The binder covers a surface formed by a strand, the C-terminal helix and the adjoining loops of a glutaredoxin family protein from Cystobacterineae. It is an antibody Fv, with residues numbered sequentially along each chain rather than by an antibody convention. All structures and binding outcomes here are computed predictions, and none comes from an assay.

Target: MKVDIYSKPSCSLCDEAIDVVERVRARIPFELRIISILEDPAAMMAWRYDIPVVVMDGEPAFKHRVDEAAFEARLRRG

Starting design: VH: QVQLVESGGGVVRPGRSLRLSCAASGFTFSDNRMNWVRQAPGKGLEWVAYIRSSGSPGYYRDSVKGRFTISRDDSKNTLYLQMNSLRTEDTAVYYCARGERDKDSGGIYYYKIDVWGLGTTVTVSS VL: DIVMTQSPLSLSVTPGEPASISCRSSQSLLYSEDLNMLDWYLQKPGHSPQLLIYLASNRDSGVPDRFSGSGSGTEYTLKISRVEAEDVGVYYCMQQDESPITFGQGTKLEIK

Here is the predicted structure of the unmutated complex.
């Protein structure tokens, strides 16, 4: 499973989502990348009002906030 | 304007293969999840598989795992289902169905299955 | 797998009267916050399925407002306030909370 989190600097919701994802990652290994929408024009166009956006295996899955139980369930089941 | 057109169905003996195609038009194919759903004669709907908008396979129902492969070619706006080792219980009308990405779903991206093709018929018989 | 159970399996309705179809899931479809991962479909005779209701209560575009969905957790209801001749067909509930995606058995609606 590859997990990308689209974020930006000085984004408290993004920090909260990253904390949730990292907590789960301590228990269940997966590939994680944190991507700034400031460096990705397509992501800026698509998601500037939705960040943080969690993308799982290339497909958008969560926005704004990440529920820890829901994220873990999605990792195990896809 | 939005349209899905399946093809590739036919009559085959058990153990043979078929490849289904679904041509999409009228929407941004690459933004959407895609599904195959089947319906045996006189029976209800049975989901078969979906593929993520990224092209990564999502899931298969257990009865087709290892025999069926879902794939997509976004450059051709086409969804595929490769069906190997066909069995009589695979006999059905096979529908292609769009999983449209909805942004108003309370902290998730929901992929509602909204547009369906007309179906293509697969008959597996001796 | 989540088992979806519909009732009734068959329904005969006088035109202009209401109809109600129930769907029960073997486990809760409440995903996160207040999202209930349950959709309703109609398959008219000779046609492919069409989406009516998504996420338990949202009408899809172009669906008449006489259709409404409600419910939460394991119990869901589709209501038609005044049945019309064009509403004839088989109604399915479907869960998208967990893979594999599963449908109910279908409820056949006929006009008296």
């Amino acid at each position: 499973m590859k997990v990308d989190i689209y974020s930006k600097p000085s984004c408290s919701l993004c920090d909260e989502a990253i904390d949730v994802v990292e907590r789960v990652r301590a228990r269940i290994p997966f590939e994680l990348r944190i991507i700034s929408i400031l460096e990705d024009p397509a992501a800026m166009m698509a998601w500037r009002y939705d960040i943080p956006v969690v993308v799982m295996d290339g497909e958008p899955a969560f926005k704004h906030r990440v529920d820890e139980a829901a994220f873990e369930a999605r990792l195990r089941r896809g | 304007q939005v349209q899905l057109v399946e093809s590739g169905g036919g009559v085959v003996r058990p153990g043979r293969s078929l490849r289904l195609s679904c041509a999409a038009s009228g929407f941004t194919f690459s933004d959407n999840r895609m599904n195959w759903v089947r319906q045996a004669p006189g029976k209800g709907l049975e989901w078969v598989a979906y593929i993520r908008s990224s092209g990564s396979p999502g899931y298969y129902r257990d009865s087709v795992k290892g025999r069926f492969t879902i794939s997509r070619d976004d450059s051709k706006n086409t969804l595929y289902l490769q069906m190997n080792s066909l069995r009589t219980e695979d006999t059905a009308v096979y529908y292609c169905a769009r999983g449209e990405r909805d942004k108003d779903s309370g902290g998730i991206y929901y992929y509602k299955i909204d547009v369906w093709g007309l179906g293509t018929t697969v008959t597996v018989s001796s | 797998d989540i088992v979806m159970t519909q009732s009734p399996l068959s329904l005969s309705v006088t035109p202009g009267e209401p109809a109600s179809i129930s769907c029960r899931s073997s486990q809760s479809l409440l995903y996160s916050e207040d999202l209930n991962m349950l959709d309703w479909y109609l398959q008219k005779p000779g046609h492919s399925p069409q989406l009516l209701i998504y996420l338990a209560s949202n009408r899809d575009s172009g669906v008449p407002d006489r259709f409404s969905g409600s419910g939460s957790g394991t119990e869901y209801t589709l209501k038609i306030s005044r049945v019309e001749a064009e509403d004839v067909g088989v109604y399915y509930c479907m869960q998208q909370d967990e893979s594999p995606i599963t449908f109910g058995q279908g409820t056949k609606l006929e006009i008296k």

Each trial is compared with the baseline, the best design up to that point, beginning with the starting design.

## Trial 1: heavy-chain 109

The change is glutamine in place of heavy-chain Tyr109. The tyrosine lies along target Pro60, Ala61, Phe62 and Lys63, pairs its backbone with that of Ala61, and hydrogen-bonds to target Asp50. On this prediction, the change would make binding weaker, so the baseline stands. The variant has no reliably modelled binding mode. Glutamine probably cannot cover the strand as a broad ring does.

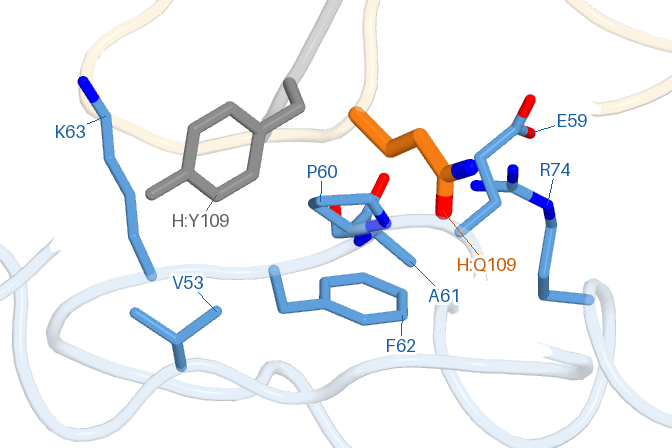
Glutamine (orange) in place of heavy-chain Tyr109 (gray) is overlaid on the earlier pose beside target Pro60 to Lys63 (blue). Throughout, dashed lines are the polar contacts of just the one model drawn; a bond that most other predictions lack is treated as absent in the text.

## Trial 2: heavy-chain 54, light-chain 31 and 101

This trial puts asparagine in place of heavy-chain Ser54, tryptophan in place of light-chain Tyr31 and tyrosine in place of light-chain Ile101. Ser54 hydrogen-bonds to the backbone of target Asp57 and touches Gly58, Tyr31 rests on target Phe62 and Ala70, and Ile101 makes no lasting contact. Under these changes, predicted binding is better, and all three enter the baseline.

Asn54 keeps the serine's contacts, Trp31 lies against target Ala70, Ala73 and Arg74, and Tyr101 hydrogen-bonds to the backbone of target Gly78, a bond that heavy-chain Tyr59 gives up. Broader coverage of the helix may help, but this trial cannot apportion the credit.

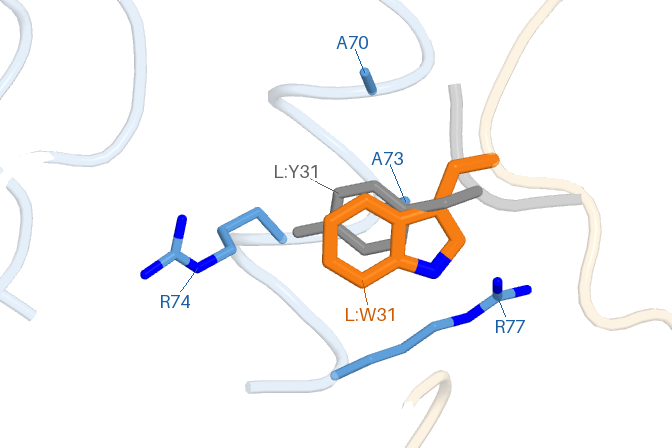
Tryptophan in place of light-chain Tyr31 appears with target Ala70, Ala73, Arg74 and Arg77, the old binder overlaid on the new pose.

## Trial 3: light-chain 99

The change is arginine in place of light-chain Ser99, which only grazes target Arg77 and Gly78. As a result, predicted affinity increases, and the arginine is retained. It too makes only glancing contact, but light-chain Trp31 now reaches target Gly78 and light-chain Glu98 settles against target Arg77. The benefit may therefore be indirect.

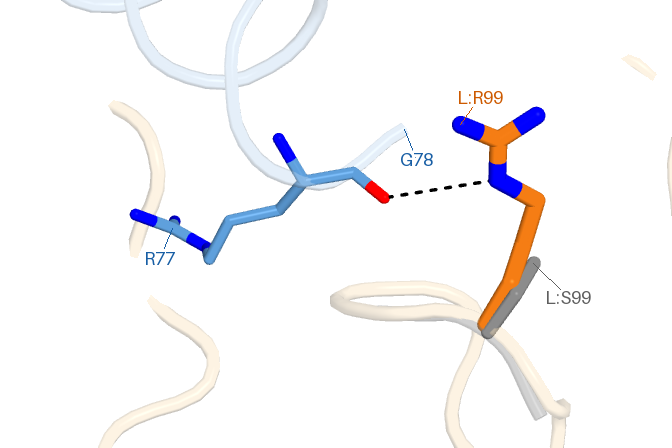
Arginine in place of light-chain Ser99 is shown with target Arg77 and Gly78.

## Trial 4: light-chain 97

This trial puts tryptophan in place of light-chain Asp97, which sits against target Arg77 and forms a salt bridge with it. If the change goes ahead, the baseline is expected to be much the better binder, so Asp97 stays. No dependable pose emerges. The likely causes are the lost charge pair and the difficulty of fitting a bulky ring here.

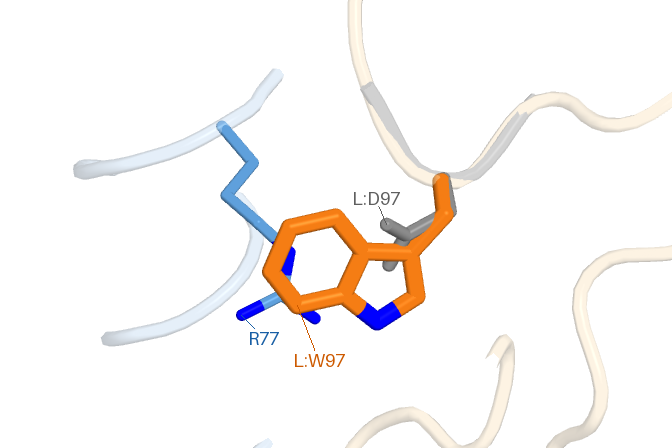
Tryptophan in place of light-chain Asp97 is overlaid on the earlier pose beside target Arg77.

## Trial 5: heavy-chain 111, light-chain 98 and 99

The changes are phenylalanine in place of heavy-chain Tyr111, leucine in place of light-chain Glu98 and histidine in place of light-chain Arg99. Tyr111 contacts target Glu59 and hydrogen-bonds to the Pro60 backbone. Glu98 leans on target Arg77, and Arg99 skims target Arg77 and Gly78. In the model, the combination appears to impair binding, and it is dropped.

Phe111 still contacts Glu59 but lacks the hydroxyl to bond with Pro60, while Leu98 and His99 only brush the target. Heavy-chain Arg52 and Asn54 also lose hold of target Asp57. Any of these losses could contribute.

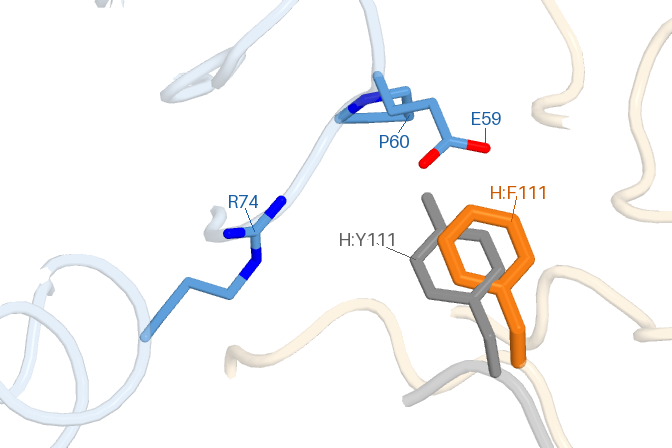
Phenylalanine in place of heavy-chain Tyr111 is shown with target Glu59, Pro60 and Arg74.

## Trial 6: light-chain 32

The change is glutamate in place of light-chain Ser32, which lies just within reach of target Asp67, Ala69 and Ala70. In silico, this should lower affinity sharply, and the serine stays. The variant cannot be placed with confidence. A longer, acidic side chain may crowd the start of the helix and repel Asp67.

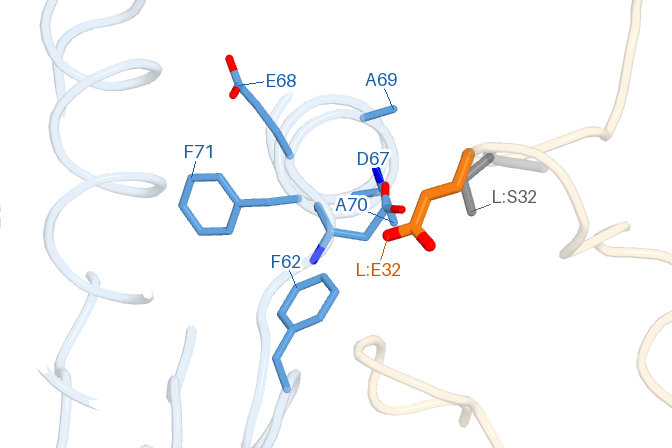
Glutamate in place of light-chain Ser32 is overlaid on the earlier pose near target Asp67, Ala69 and Ala70.

## Trial 7: heavy-chain 103

This trial puts valine in place of heavy-chain Lys103, which in the baseline scarcely meets target Lys63. On this prediction, the change would make binding stronger, and it is carried forward. Val103 nestles against Lys63, although light-chain Trp31 loses contact with target Ala70. Valine plausibly suits the hydrocarbon stem of the target lysine while removing repulsion between positive charges.

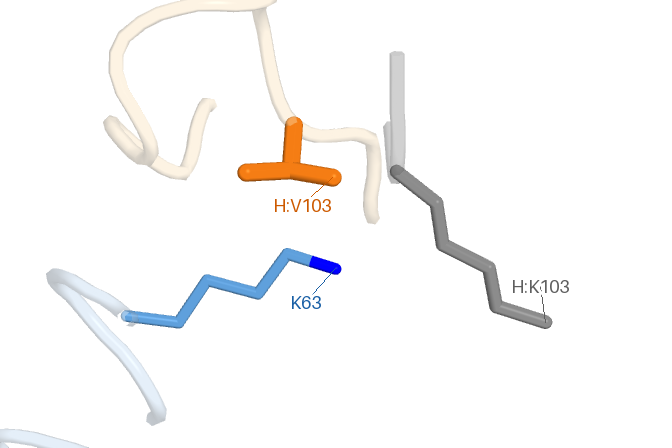
Valine in place of heavy-chain Lys103 is shown with target Lys63.

## Trial 8: heavy-chain 111

Phenylalanine in place of heavy-chain Tyr111 is now the sole change, at the residue that touches target Glu59 and bonds to the Pro60 backbone. Under this change, computed binding is far worse, and the tyrosine stays. The ring still meets Glu59, but the Pro60 bond disappears, as does the bond from light-chain Tyr101 to target Gly78. Because only the hydroxyl is removed, that group probably helps anchor the binder to the strand.

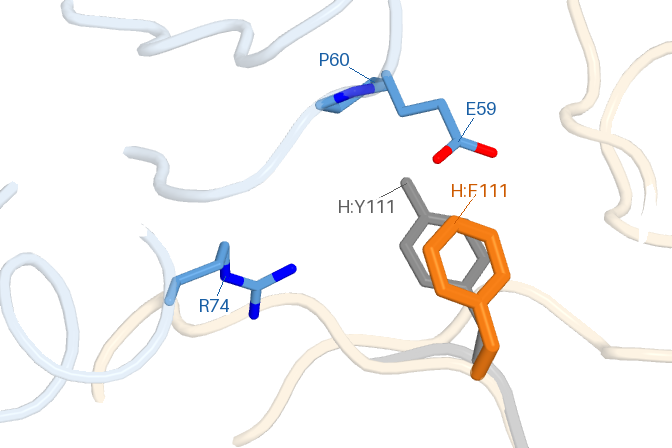
Phenylalanine in place of heavy-chain Tyr111 appears beside target Glu59, Pro60 and Arg74.

## Trial 9: light-chain 98

The change is tryptophan in place of light-chain Glu98, which rests against target Arg77. As a result, predicted affinity decreases steeply, and the baseline stands. Trp98 contacts both Arg76 and Arg77 of the target, but light-chain Tyr101 loses its bond to target Gly78. The added contact apparently cannot offset that loss and the removal of a negative charge near arginines.

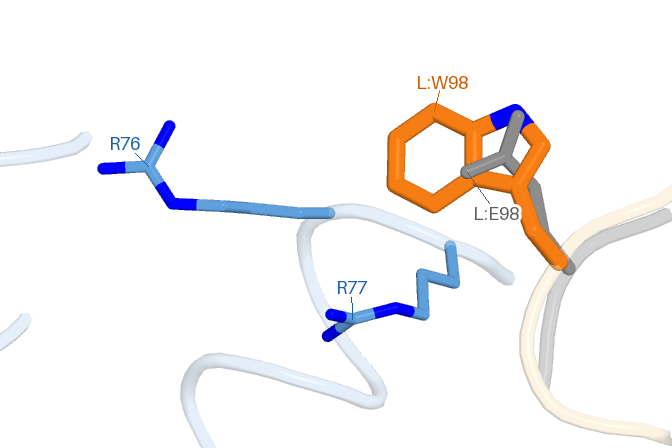
Tryptophan in place of light-chain Glu98 is shown with target Arg76 and Arg77.

## Trial 10: heavy-chain 109

This trial puts phenylalanine in place of heavy-chain Tyr109, which covers target Pro60 to Lys63 and uses its backbone to hydrogen-bond with target Ala61 and Arg74. If the change goes ahead, the baseline is predicted to be roughly matched as a binder, so the tyrosine remains. Phe109 preserves all these contacts. Taken with the glutamine result, this suggests that the ring matters here and the hydroxyl is dispensable.

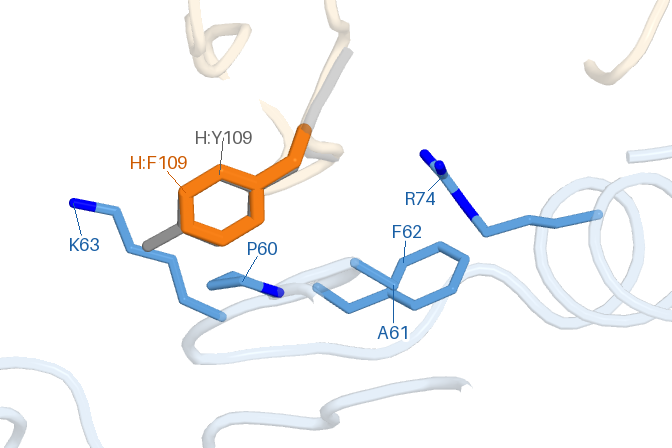
Phenylalanine in place of heavy-chain Tyr109 is shown with target Pro60 to Lys63 and Arg74.

## Trial 11: heavy-chain 107 and 111, light-chain 30

The changes are proline in place of heavy-chain Gly107, tryptophan in place of heavy-chain Tyr111 and phenylalanine in place of light-chain Leu30. Gly107 pairs backbones with target Lys63, Tyr111 engages target Glu59 and Pro60, and Leu30 grazes target Arg77. Together they appear to impair modelled binding severely, and none is kept.

Pro107 retains the backbone bond, Trp111 touches Glu59 without bonding to Pro60, and Phe30 finds no stable contact. Heavy-chain Val103 also parts from target Lys63. The missing Pro60 bond echoes trial 8, although the other changes may share responsibility.

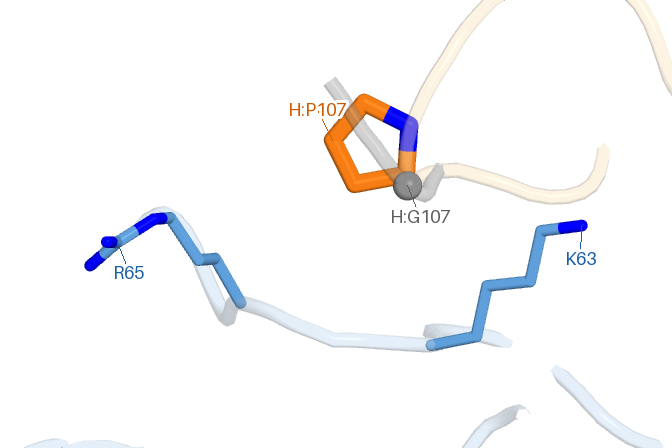
Proline in place of heavy-chain Gly107 is shown with target Lys63 and Arg65.

## Trial 12: light-chain 31

The change is phenylalanine in place of light-chain Trp31, which spans target Ala73, Arg74 and Gly78. In silico, this should lower affinity, so the tryptophan stays. Phe31 touches target Ala70, Ala73 and Arg74 but misses Gly78. Light-chain Asp97 loses its close fit against target Arg77, and light-chain Tyr101 its bond to target Gly78. The smaller ring may support the helix end less well.

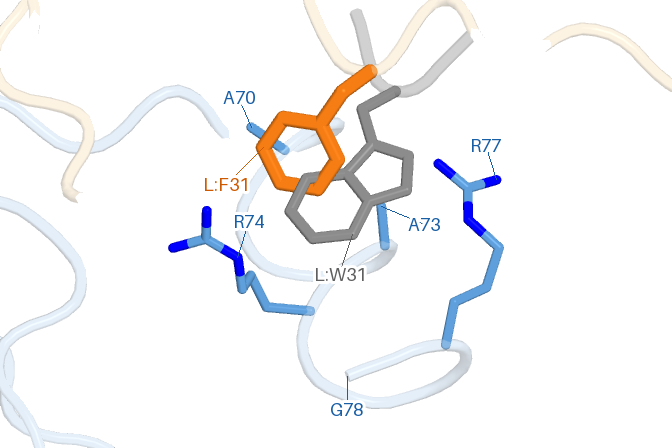
Phenylalanine in place of light-chain Trp31 is shown with target Ala70, Ala73, Arg74 and Gly78.

## Trial 13: heavy-chain 103, light-chain 97 and 101

This trial puts glutamate in place of heavy-chain Val103, glutamate in place of light-chain Asp97 and glutamine in place of light-chain Tyr101. The old residues respectively touch target Lys63, form a salt bridge with target Arg77 and bond to target Gly78. On this prediction, the changes would make binding much weaker, and they are set aside. Without a trustworthy pose, contacts cannot identify the cause, but offering acids to basic target residues seems insufficient.

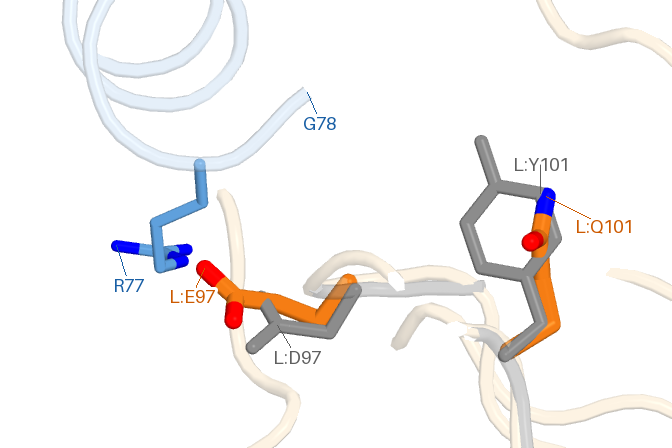
Glutamate in place of light-chain Asp97 and glutamine in place of light-chain Tyr101 are overlaid on the earlier pose beside target Arg77 and Gly78.

## Trial 14: light-chain 31

Tyrosine in place of light-chain Trp31 restores the starting residue where tryptophan covers target Ala73, Arg74 and Gly78. Under this change, predicted binding is far worse, and Trp31 remains. Tyr31 contacts Ala73 and Arg74 and adds hydrogen bonds to Arg74 and Gly78, while light-chain Tyr101 loses its own bond to Gly78. As with phenylalanine, the smaller ring probably fits less well, and the new bonds may not repay the cost of burying a hydroxyl.

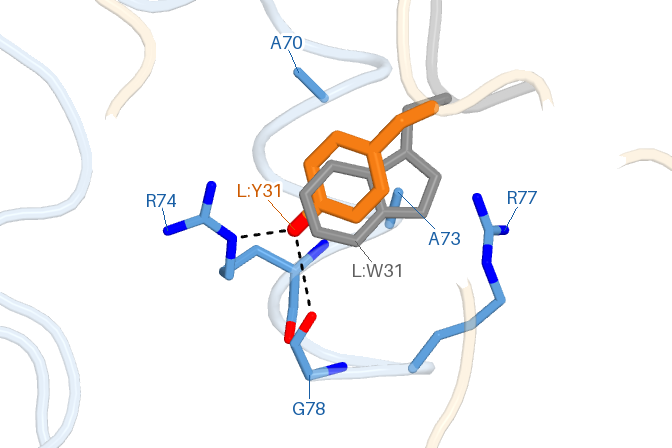
Tyrosine in place of light-chain Trp31 is shown with target Ala73, Arg74 and Gly78.

## Trial 15: heavy-chain 33

The change is proline in place of heavy-chain Arg33, which lies against target Glu59 in a salt bridge but also sits near the like charge of target Arg74. As a result, computed affinity decreases greatly, and the arginine stays. No convincing pose is found. Losing the salt bridge probably outweighs any relief from repulsion, and proline may also distort the loop.

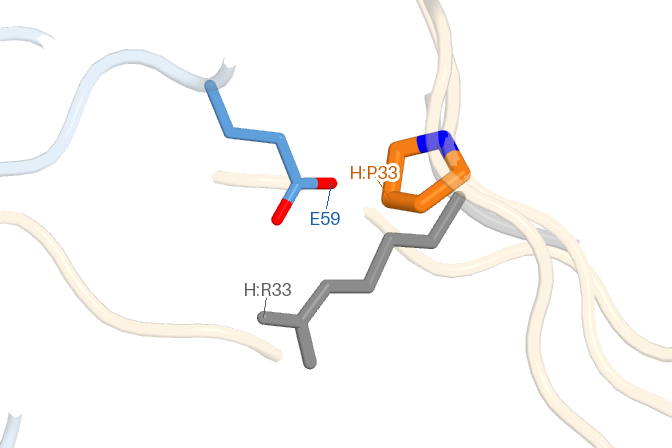
Proline in place of heavy-chain Arg33 is overlaid on the earlier pose beside target Glu59.

## The resulting design

The best design is the baseline from trial 7: VH: QVQLVESGGGVVRPGRSLRLSCAASGFTFSDNRMNWVRQAPGKGLEWVAYIRSNGSPGYYRDSVKGRFTISRDDSKNTLYLQMNSLRTEDTAVYYCARGERDVDSGGIYYYKIDVWGLGTTVTVSS VL: DIVMTQSPLSLSVTPGEPASISCRSSQSLLWSEDLNMLDWYLQKPGHSPQLLIYLASNRDSGVPDRFSGSGSGTEYTLKISRVEAEDVGVYYCMQQDERPYTFGQGTKLEIK

It differs from the start by heavy-chain Asn54 and Val103 and light-chain Trp31, Arg99 and Tyr101. Its interface is modelled with confidence, and it is predicted to bind far better than the starting design.

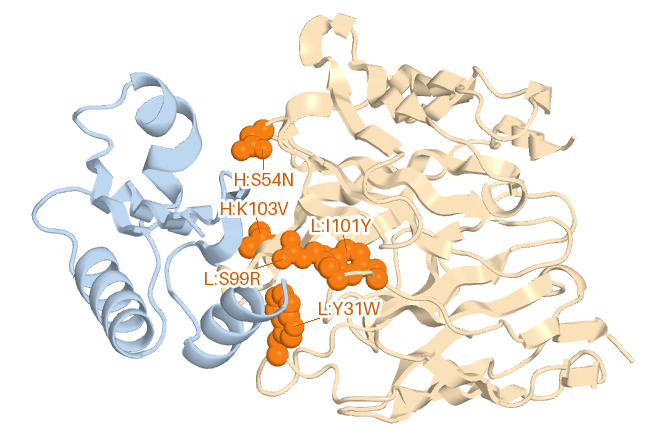
The whole final complex shows the target in pale blue and the binder in pale orange, with side chains that differ from the start as orange spheres.

Along the target strand, the predictions favor arginine at heavy-chain 33 to pair with target Glu59, and tyrosine at heavy-chain 111 to bond with the backbone of target Pro60. Heavy-chain 109 appears to need an aromatic ring, with or without a hydroxyl. At heavy-chain 103, nonpolar valine is preferred to lysine beside target Lys63.

At the end of the target helix, they favor tryptophan at light-chain 31 and the acidic light-chain Asp97 and Glu98 around target Arg77. Arginine is preferred to serine at light-chain 99. The bond from light-chain Tyr101 to target Gly78 is missing in several variants predicted to bind less well, although neither that residue nor heavy-chain Asn54 is tested alone.

The predictions disfavor tryptophan at light-chain 97 or 98, glutamate at light-chain 32, smaller rings at light-chain 31, proline at heavy-chain 33 and loss of the hydroxyl at heavy-chain 111. Overall, they favor preserving the existing charge pairs and backbone hydrogen bonds over adding contacts at their expense.